Minibinder variants against elongation factor 1-beta

The binder covered one face of a beta sheet in elongation factor 1-beta from Thermoprotei, along with the hydrophobic tail at the end of the target chain. This surface mixed leucine, alanine and aromatic side chains with polar and charged ones. All structures and binding outcomes described here were predicted by computation, and none came from an assay.

Target sequence: MAQVLVVLKVYPKDVMENLEPLVKKIEKALPQEKYKIAKWEPLDIAFGYKALMLYVTMPEETEGGTEELEEVIRGVDEVDNVEVEYITRLAF

Starting binder sequence: SEEKTYPAIATVDKPGYKGVSAELTVVKFDDDNAIFFATIVVIVDGEEERMEAIFFDPNYTFDDVVNLEGSITFDFSHEFPSGKTYDITVTIN

A model of the two together, with the target as the first chain:
């Protein structure tokens, strides 16, 4: 099944020194048969506040595109907002 | 998920760009496929700029890369915001 890589910027509600607990919460919230977090990294914004860059694979033919992915992430209590930065096809 | 990061060097075949240094992270997608993340520092008009590239290379699985003895060179095409595509070479040792 063809896959895409979705790059998302996730904005926490508050300053978080360590984003790994947030990543774990997002991972648990996602339907894991469909979405895999391939990579994540912190993005320094200002004054200790960090955004979370997530790199998520999902099936290309997913109904609604990235809508479910965004909705699930936005539903995590610690998340203020989610933006899709870009999407690319996996070349496998 | 399994991943490993390597210091690297890069060449970007785009007018005005001069690669300086790079970092390559290889991530295991499955037994047969890996995803490669390159962070590249380039010189553009005399100033350092950081760029990100994601690529795929069917010649190398994750295990091939992490078990390598010697250097690997990856050649791939990268689409820039202008919509134009240029070649990039990344080498790890």
């Amino acid at each position: 099944m063809a896959q895409v890589l979705v790059v998302l910027k996730v904005y926490p509600k508050d300053v978080m020194e360590n984003l790994e607990p947030l990543v774990k919460k997002i991972e648990k919230a996602l339907p894991q048969e469909k979405y895999k977090i391939a990579k994540w990294e912190p993005l320094d914004i200002a004054f200790g506040y960090k955004a979370l860059m997530l790199y998520v694979t999902m099936p290309e033919e997913t109904e609604g595109g990235t809508e479910e992915l965004e909705e699930v992430i936005r539903g995590v209590d610690e998340v203020d907002n989610v933006e899709v930065e870009y999407i690319t096809r996996l070349a496998f | 998920s399994e991943e490993k990061t390597y210091p690297a060097i890069a060449t970007v075949d785009k007018p005005g760009y001069k690669g300086v240094s790079a970092e390559l992270t290889v991530v295991k997608f499955d037994d047969d496929n890996a995803i490669f993340f390159a962070t590249i520092v380039v010189i553009v008009d005399g100033e350092e700029e950081r760029m990100e590239a994601i690529f795929f290379d069917p010649n190398y699985t994750f295990d091939d890369v992490v078990n390598l003895e010697g250097s690997i060179t990856f050649d791939f095409s990268h689409e820039f915001p202008s919509g134009k595509t240029y070649d990039i070479t990344v080498t790890i040792n």

The 93-residue minibinder met this surface with three strands. On its second strand, T25 lay against target K39, V27 against target A38, and F29 among target Q3, T57, L90 and F92. Its third strand presented N33, I35 and F37, and its fourth presented I54 and F56. Each variant was made from the current lead, the best design up to that point, and compared with it. All mutations were in the binder.

For I54W, the predicted effect on binding was unfavorable. Binder I54 had rested against target L5, Y55 and Y86, whereas the tryptophan variant could not be placed on the target with confidence. The indole may have been too bulky for the space beside the two tyrosines. The starting design remained the current lead.

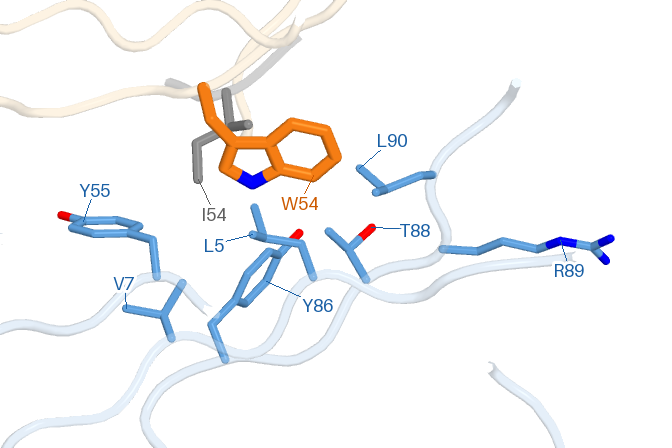
I54W, with the old side chain in gray, the new one in orange, and target residues including L5, Y55 and Y86 in blue. The close-ups each come from a single predicted structure, whose polar contacts are dashed; the text counts only contacts that most of the models share.

With F37V, predicted affinity worsened sharply. The ring of binder F37 had contacted target L5, K39 and Y55 in the middle of the covered sheet. No reliable pose emerged with valine, which kept the hydrophobic character but probably lacked the reach to span those residues.

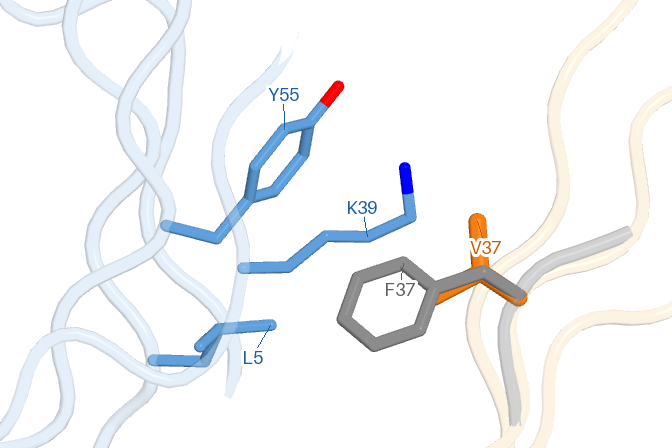
F37V laid onto the earlier design's pose, with target L5, K39 and Y55.

Judged against the current lead, I35E conferred greatly diminished binding in the model. Binder I35 had leaned on the ring of target F92, and the variant had no dependable bound arrangement. A carboxylate would be costly to shield from water beside this nonpolar group, which may explain the loss.

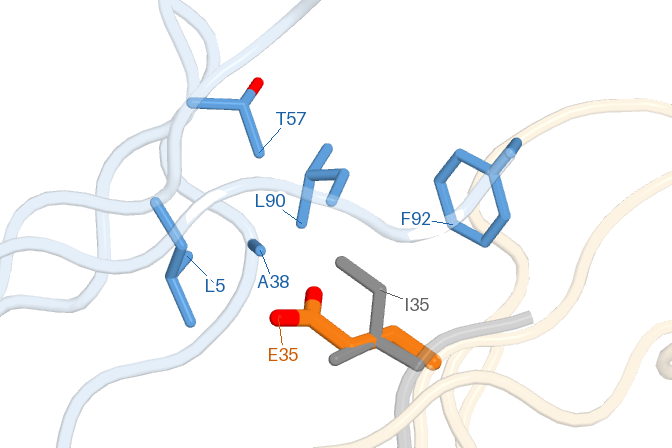
I35E superimposed on the earlier design's pose, near target L5, A38, T57, L90 and F92.

Under I35V, the interface was expected to become much weaker. Valine removed only a methyl group from the side chain that had met target F92, yet the binder's placement became uncertain. This suggested that a branched hydrophobic residue was not enough, and that the full length of isoleucine mattered.

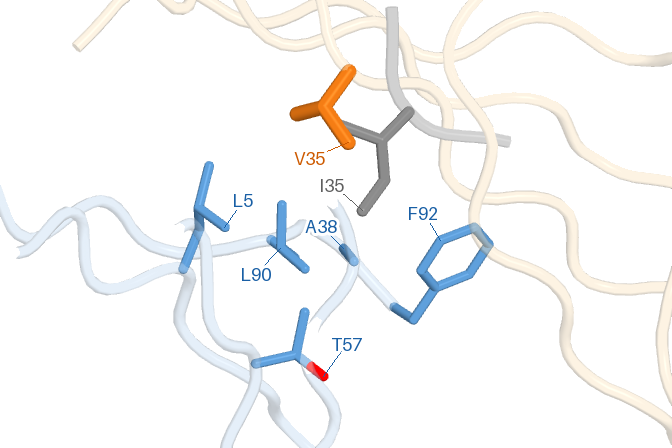
I35V beside target L5, A38, T57, L90 and F92.

Following A34I, computed binding was greatly reduced. Binder A34, on the third strand, had only grazed target F92, and the variant gave no trustworthy pose, so contacts explained little. Because side chains alternate along a strand, position 34 probably faced the binder's interior, where isoleucine could have strained the fold.

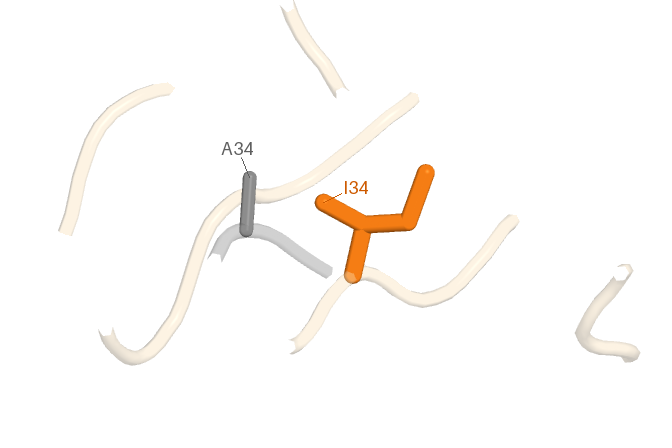
A34I, with no target residue close enough to be drawn.

The model suggested that F37Y severely hindered recognition of the target. Tyrosine added just a hydroxyl to the ring that had sat against target L5, K39 and Y55, but no convincing complex resulted. The site may have offered neither room nor a hydrogen-bond partner for that group.

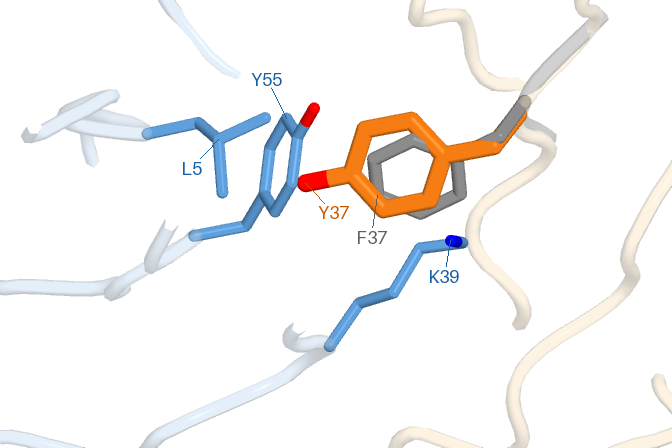
F37Y overlaid on the earlier design's pose, with target L5, K39 and Y55.

For F29W, the predicted verdict on binding was about neutral. Like phenylalanine, tryptophan contacted target Q3, T57 and F92 and made a backbone hydrogen bond to target K36. It added packing against K36 and a hydrogen bond to T57, while contact with target L90 passed from position 29 to binder I35. The site apparently accepted a larger aromatic ring without net benefit, and F29 was retained.

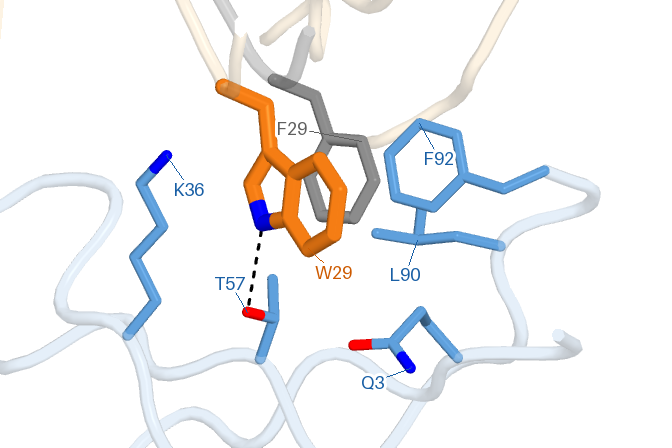
F29W among target Q3, K36, T57, L90 and F92.

With I35M, modelled affinity fell steeply. The isoleucine contact with target F92 gave way to a complex too uncertain to interpret. Methionine is similar in volume but unbranched and flexible, so, taken with valine, it pointed to a need for both the size and the shape of isoleucine.

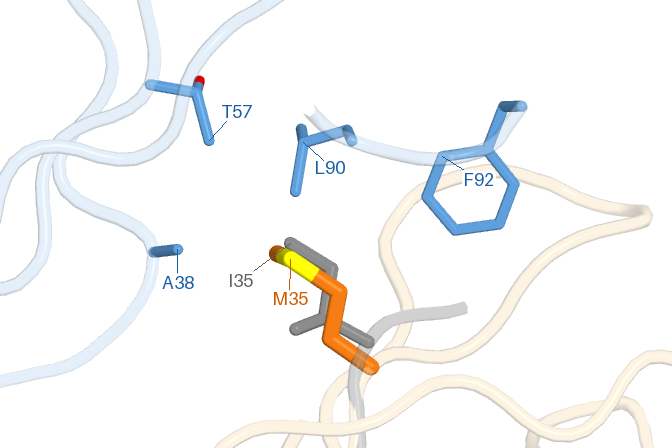
I35M near target A38, T57, L90 and F92.

Compared with the current lead, I54T gave much poorer predicted binding. Threonine brought a hydroxyl to the position that had faced target L5, Y55 and Y86, and no reliable binding mode was found. Added polarity against this largely hydrophobic patch was a plausible cause.

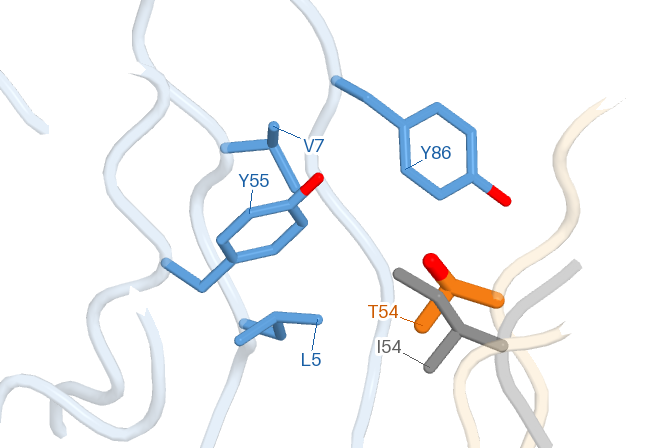
I54T beside target L5, V7, Y55 and Y86.

Under K28Q, the computed interface became far weaker. Binder K28, on the second strand, had made only glancing contact with target K36, and the glutamine variant could not be positioned reliably. The mutation removed a positive charge, but the contacts did not explain so large an effect.

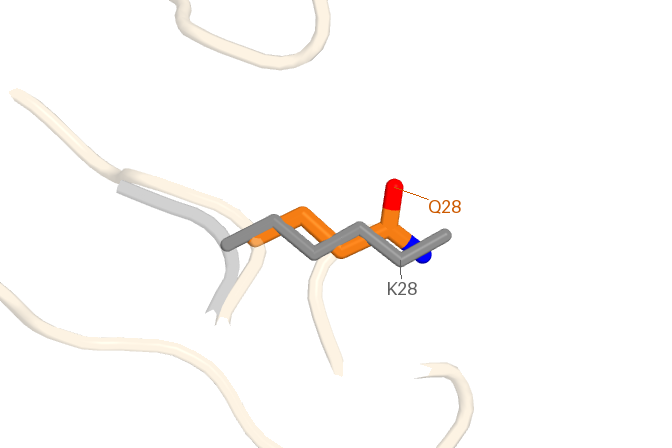
K28Q laid onto the earlier design's pose, with no target residue near enough to show.

Following F29M, predicted binding was strongly reduced. Binder F29 had bridged Q3 and T57 in the target's sheet and L90 and F92 in its tail, while methionine left the pose unresolved. Since tryptophan had been tolerated, a broad aromatic face seemed to be what this site required.

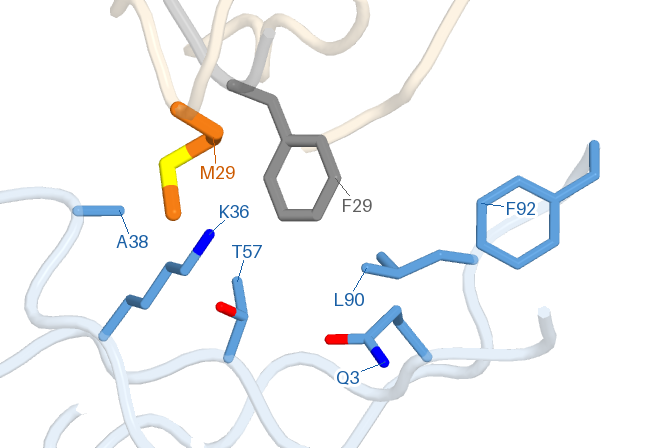
F29M among target Q3, K36, A38, T57, L90 and F92.

Modelling indicated that N33W greatly impaired recognition of the target. Binder N33 had lain against target F92, and although tryptophan could in principle stack on that ring, no credible pose appeared. The much larger side chain may have crowded the target's tail.

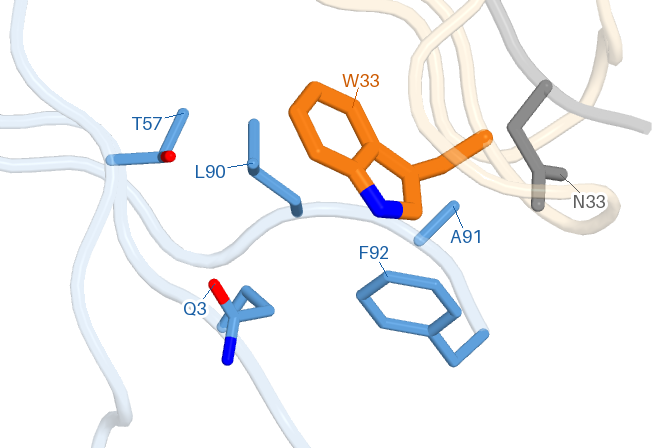
N33W near target Q3, T57, L90, A91 and F92.

For F37S, the binding prediction was very unfavorable. Serine removed the entire ring that had covered target L5, K39 and Y55, and the binder had no well-defined placement. As with valine, the loss of a broad nonpolar surface was the likely reason. The starting design was still the current lead.

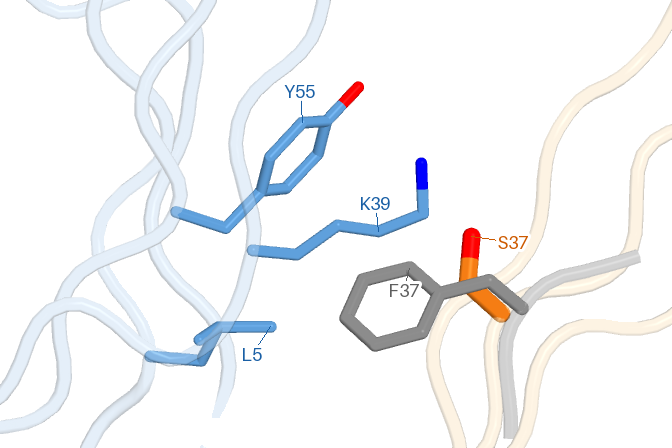
F37S superimposed on the earlier design's pose, with target L5, K39 and Y55.

With E52T, predicted affinity improved. Binder E52, on the fourth strand, had made no consistent contact with the target, whereas threonine formed a hydrogen bond to target E41. The mutation probably also relieved repulsion between the two glutamates, and threonine generally suits a beta strand. This variant became the current lead.

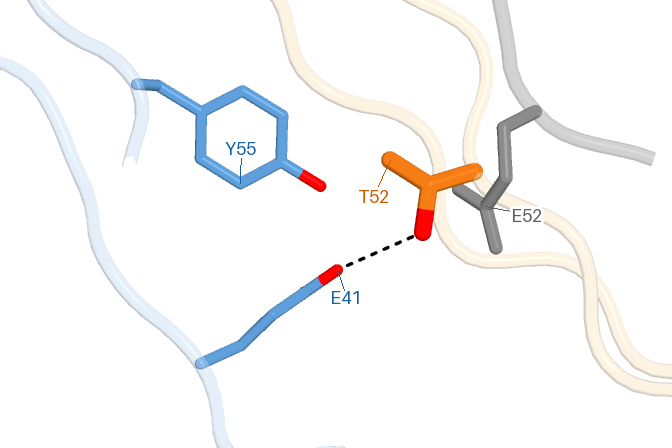
E52T beside target E41 and Y55.

Judged against that lead, I54P conferred improved binding in the model. In the E52T background, binder I54 had touched target L5 and Y55, while proline touched L5 and Y86. Binder T52 picked up target Y55 and binder F37 reached target A38, although binder T25 lost target K39 and binder F29 lost target L90. Proline often disrupts strands, but here its compact nonpolar ring may have let the neighboring residues settle against the target. E52T/I54P was carried forward.

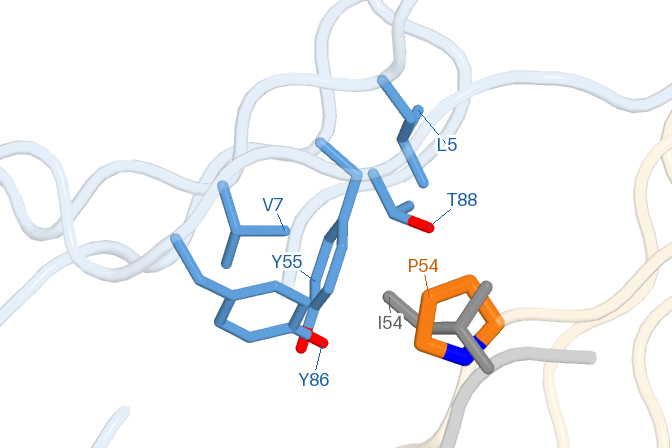
I54P near target L5, V7, Y55, Y86 and T88.

Under P54M, the interface was predicted to weaken greatly. Methionine kept the contact with target L5 but lost target Y86. Binder F37 also came away from target L5, and binder T52 from target Y55, while binder F29 and I35 gained target L90. The longer side chain seemed to shift the binder off the sheet, at a cost that contacts with the tail did not repay. P54 stayed.

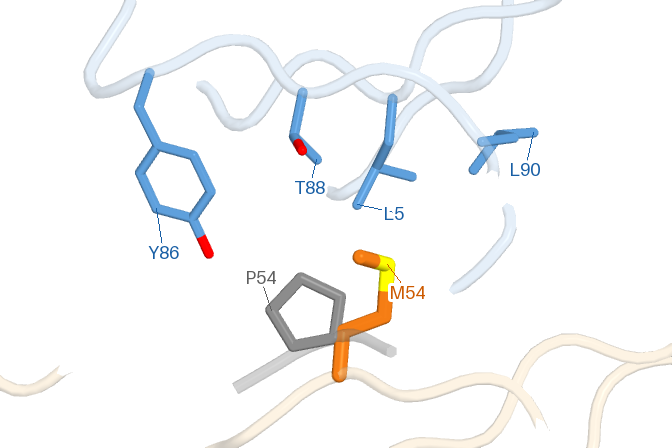
P54M beside target L5, Y86, T88 and L90.

Following F37H, modelled binding dropped sharply. In the current lead, F37 had contacted target L5, A38, K39 and Y55, but the histidine variant yielded no dependable complex. Histidine kept a flat ring, though a smaller and more polar one, which supported the idea that this site preferred a wholly nonpolar aromatic group.

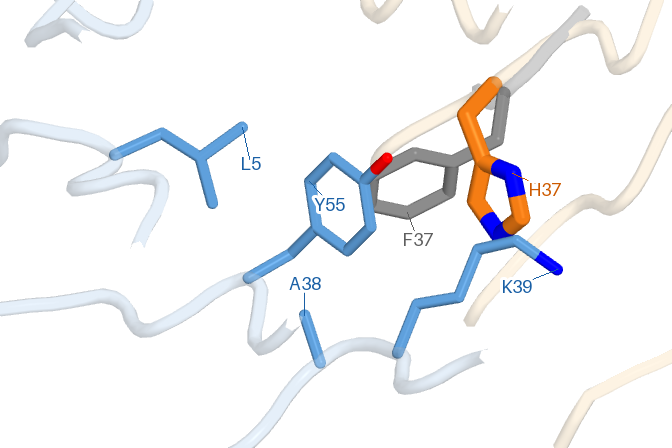
F37H overlaid on the earlier design's pose, with target L5, A38, K39 and Y55.

The model suggested that I35Y strongly hindered recognition of the target. Tyrosine reached target A38, T57 and L90 but gave up the isoleucine's contact with target F92, and binder F29 lost target T57. The ring may have intruded on the space used by F29, so that its wider reach came at the expense of fit. I35 was retained.

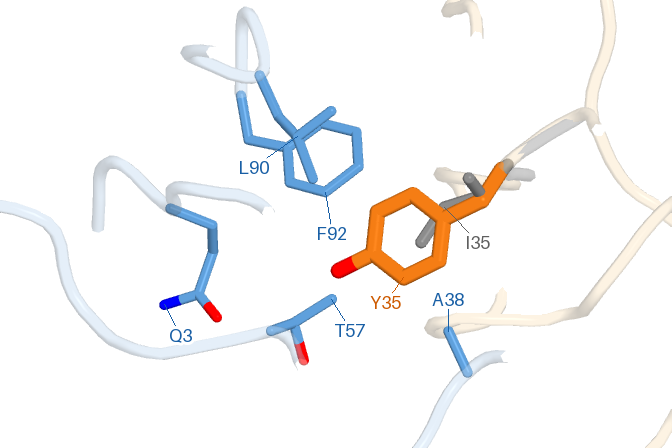
I35Y among target Q3, A38, T57, L90 and F92.

For F56S, the predicted effect on binding was favorable. Binder F56 had spread across target R89, L90, A91 and F92. Serine stayed against L90 and formed a hydrogen bond to the backbone of A91, while binder I35 gained target L90 and the binder's loop residue P58 gained target A91. Removing the ring probably let the target's tail lie closer, with its backbone held by the new bond. The mutation was kept.

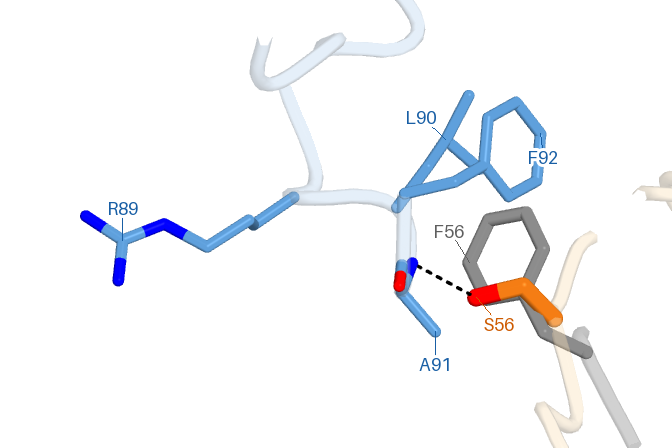
F56S beside target R89, L90, A91 and F92.

The best design overall was E52T/I54P/F56S. It was predicted to bind far better than the starting design, and its interface was modelled with confidence.

Final binder sequence: SEEKTYPAIATVDKPGYKGVSAELTVVKFDDDNAIFFATIVVIVDGEEERMTAPFSDPNYTFDDVVNLEGSITFDFSHEFPSGKTYDITVTIN

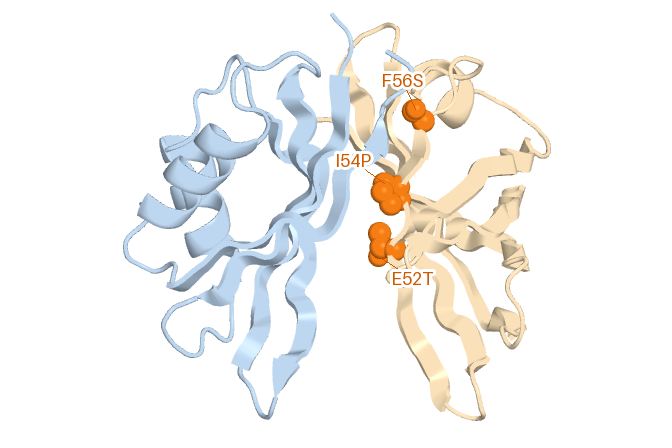
The whole final complex, with the target in pale blue, the binder in pale orange and the E52T/I54P/F56S side chains as orange spheres.

Overall, the predictions favored a hydrophobic core built on binder positions 29, 35 and 37. Position 37 did best with phenylalanine over target L5, A38, K39 and Y55, and position 35 with isoleucine against target L90 and F92. Position 29 called for an aromatic ring, either phenylalanine or tryptophan, beside target Q3, T57 and F92. Around that core, they favored compact side chains: threonine at 52 to hydrogen-bond with target E41, proline at 54 against target L5 and Y86, and serine at 56 to engage the backbone of target A91.

The predictions argued against long, bulky or polar side chains at binder position 54, an acidic residue facing target E41, methionine at 29, and even conservative replacements at 35 and 37. They also favored keeping binder K28, N33 and A34, although each was compared with only one alternative.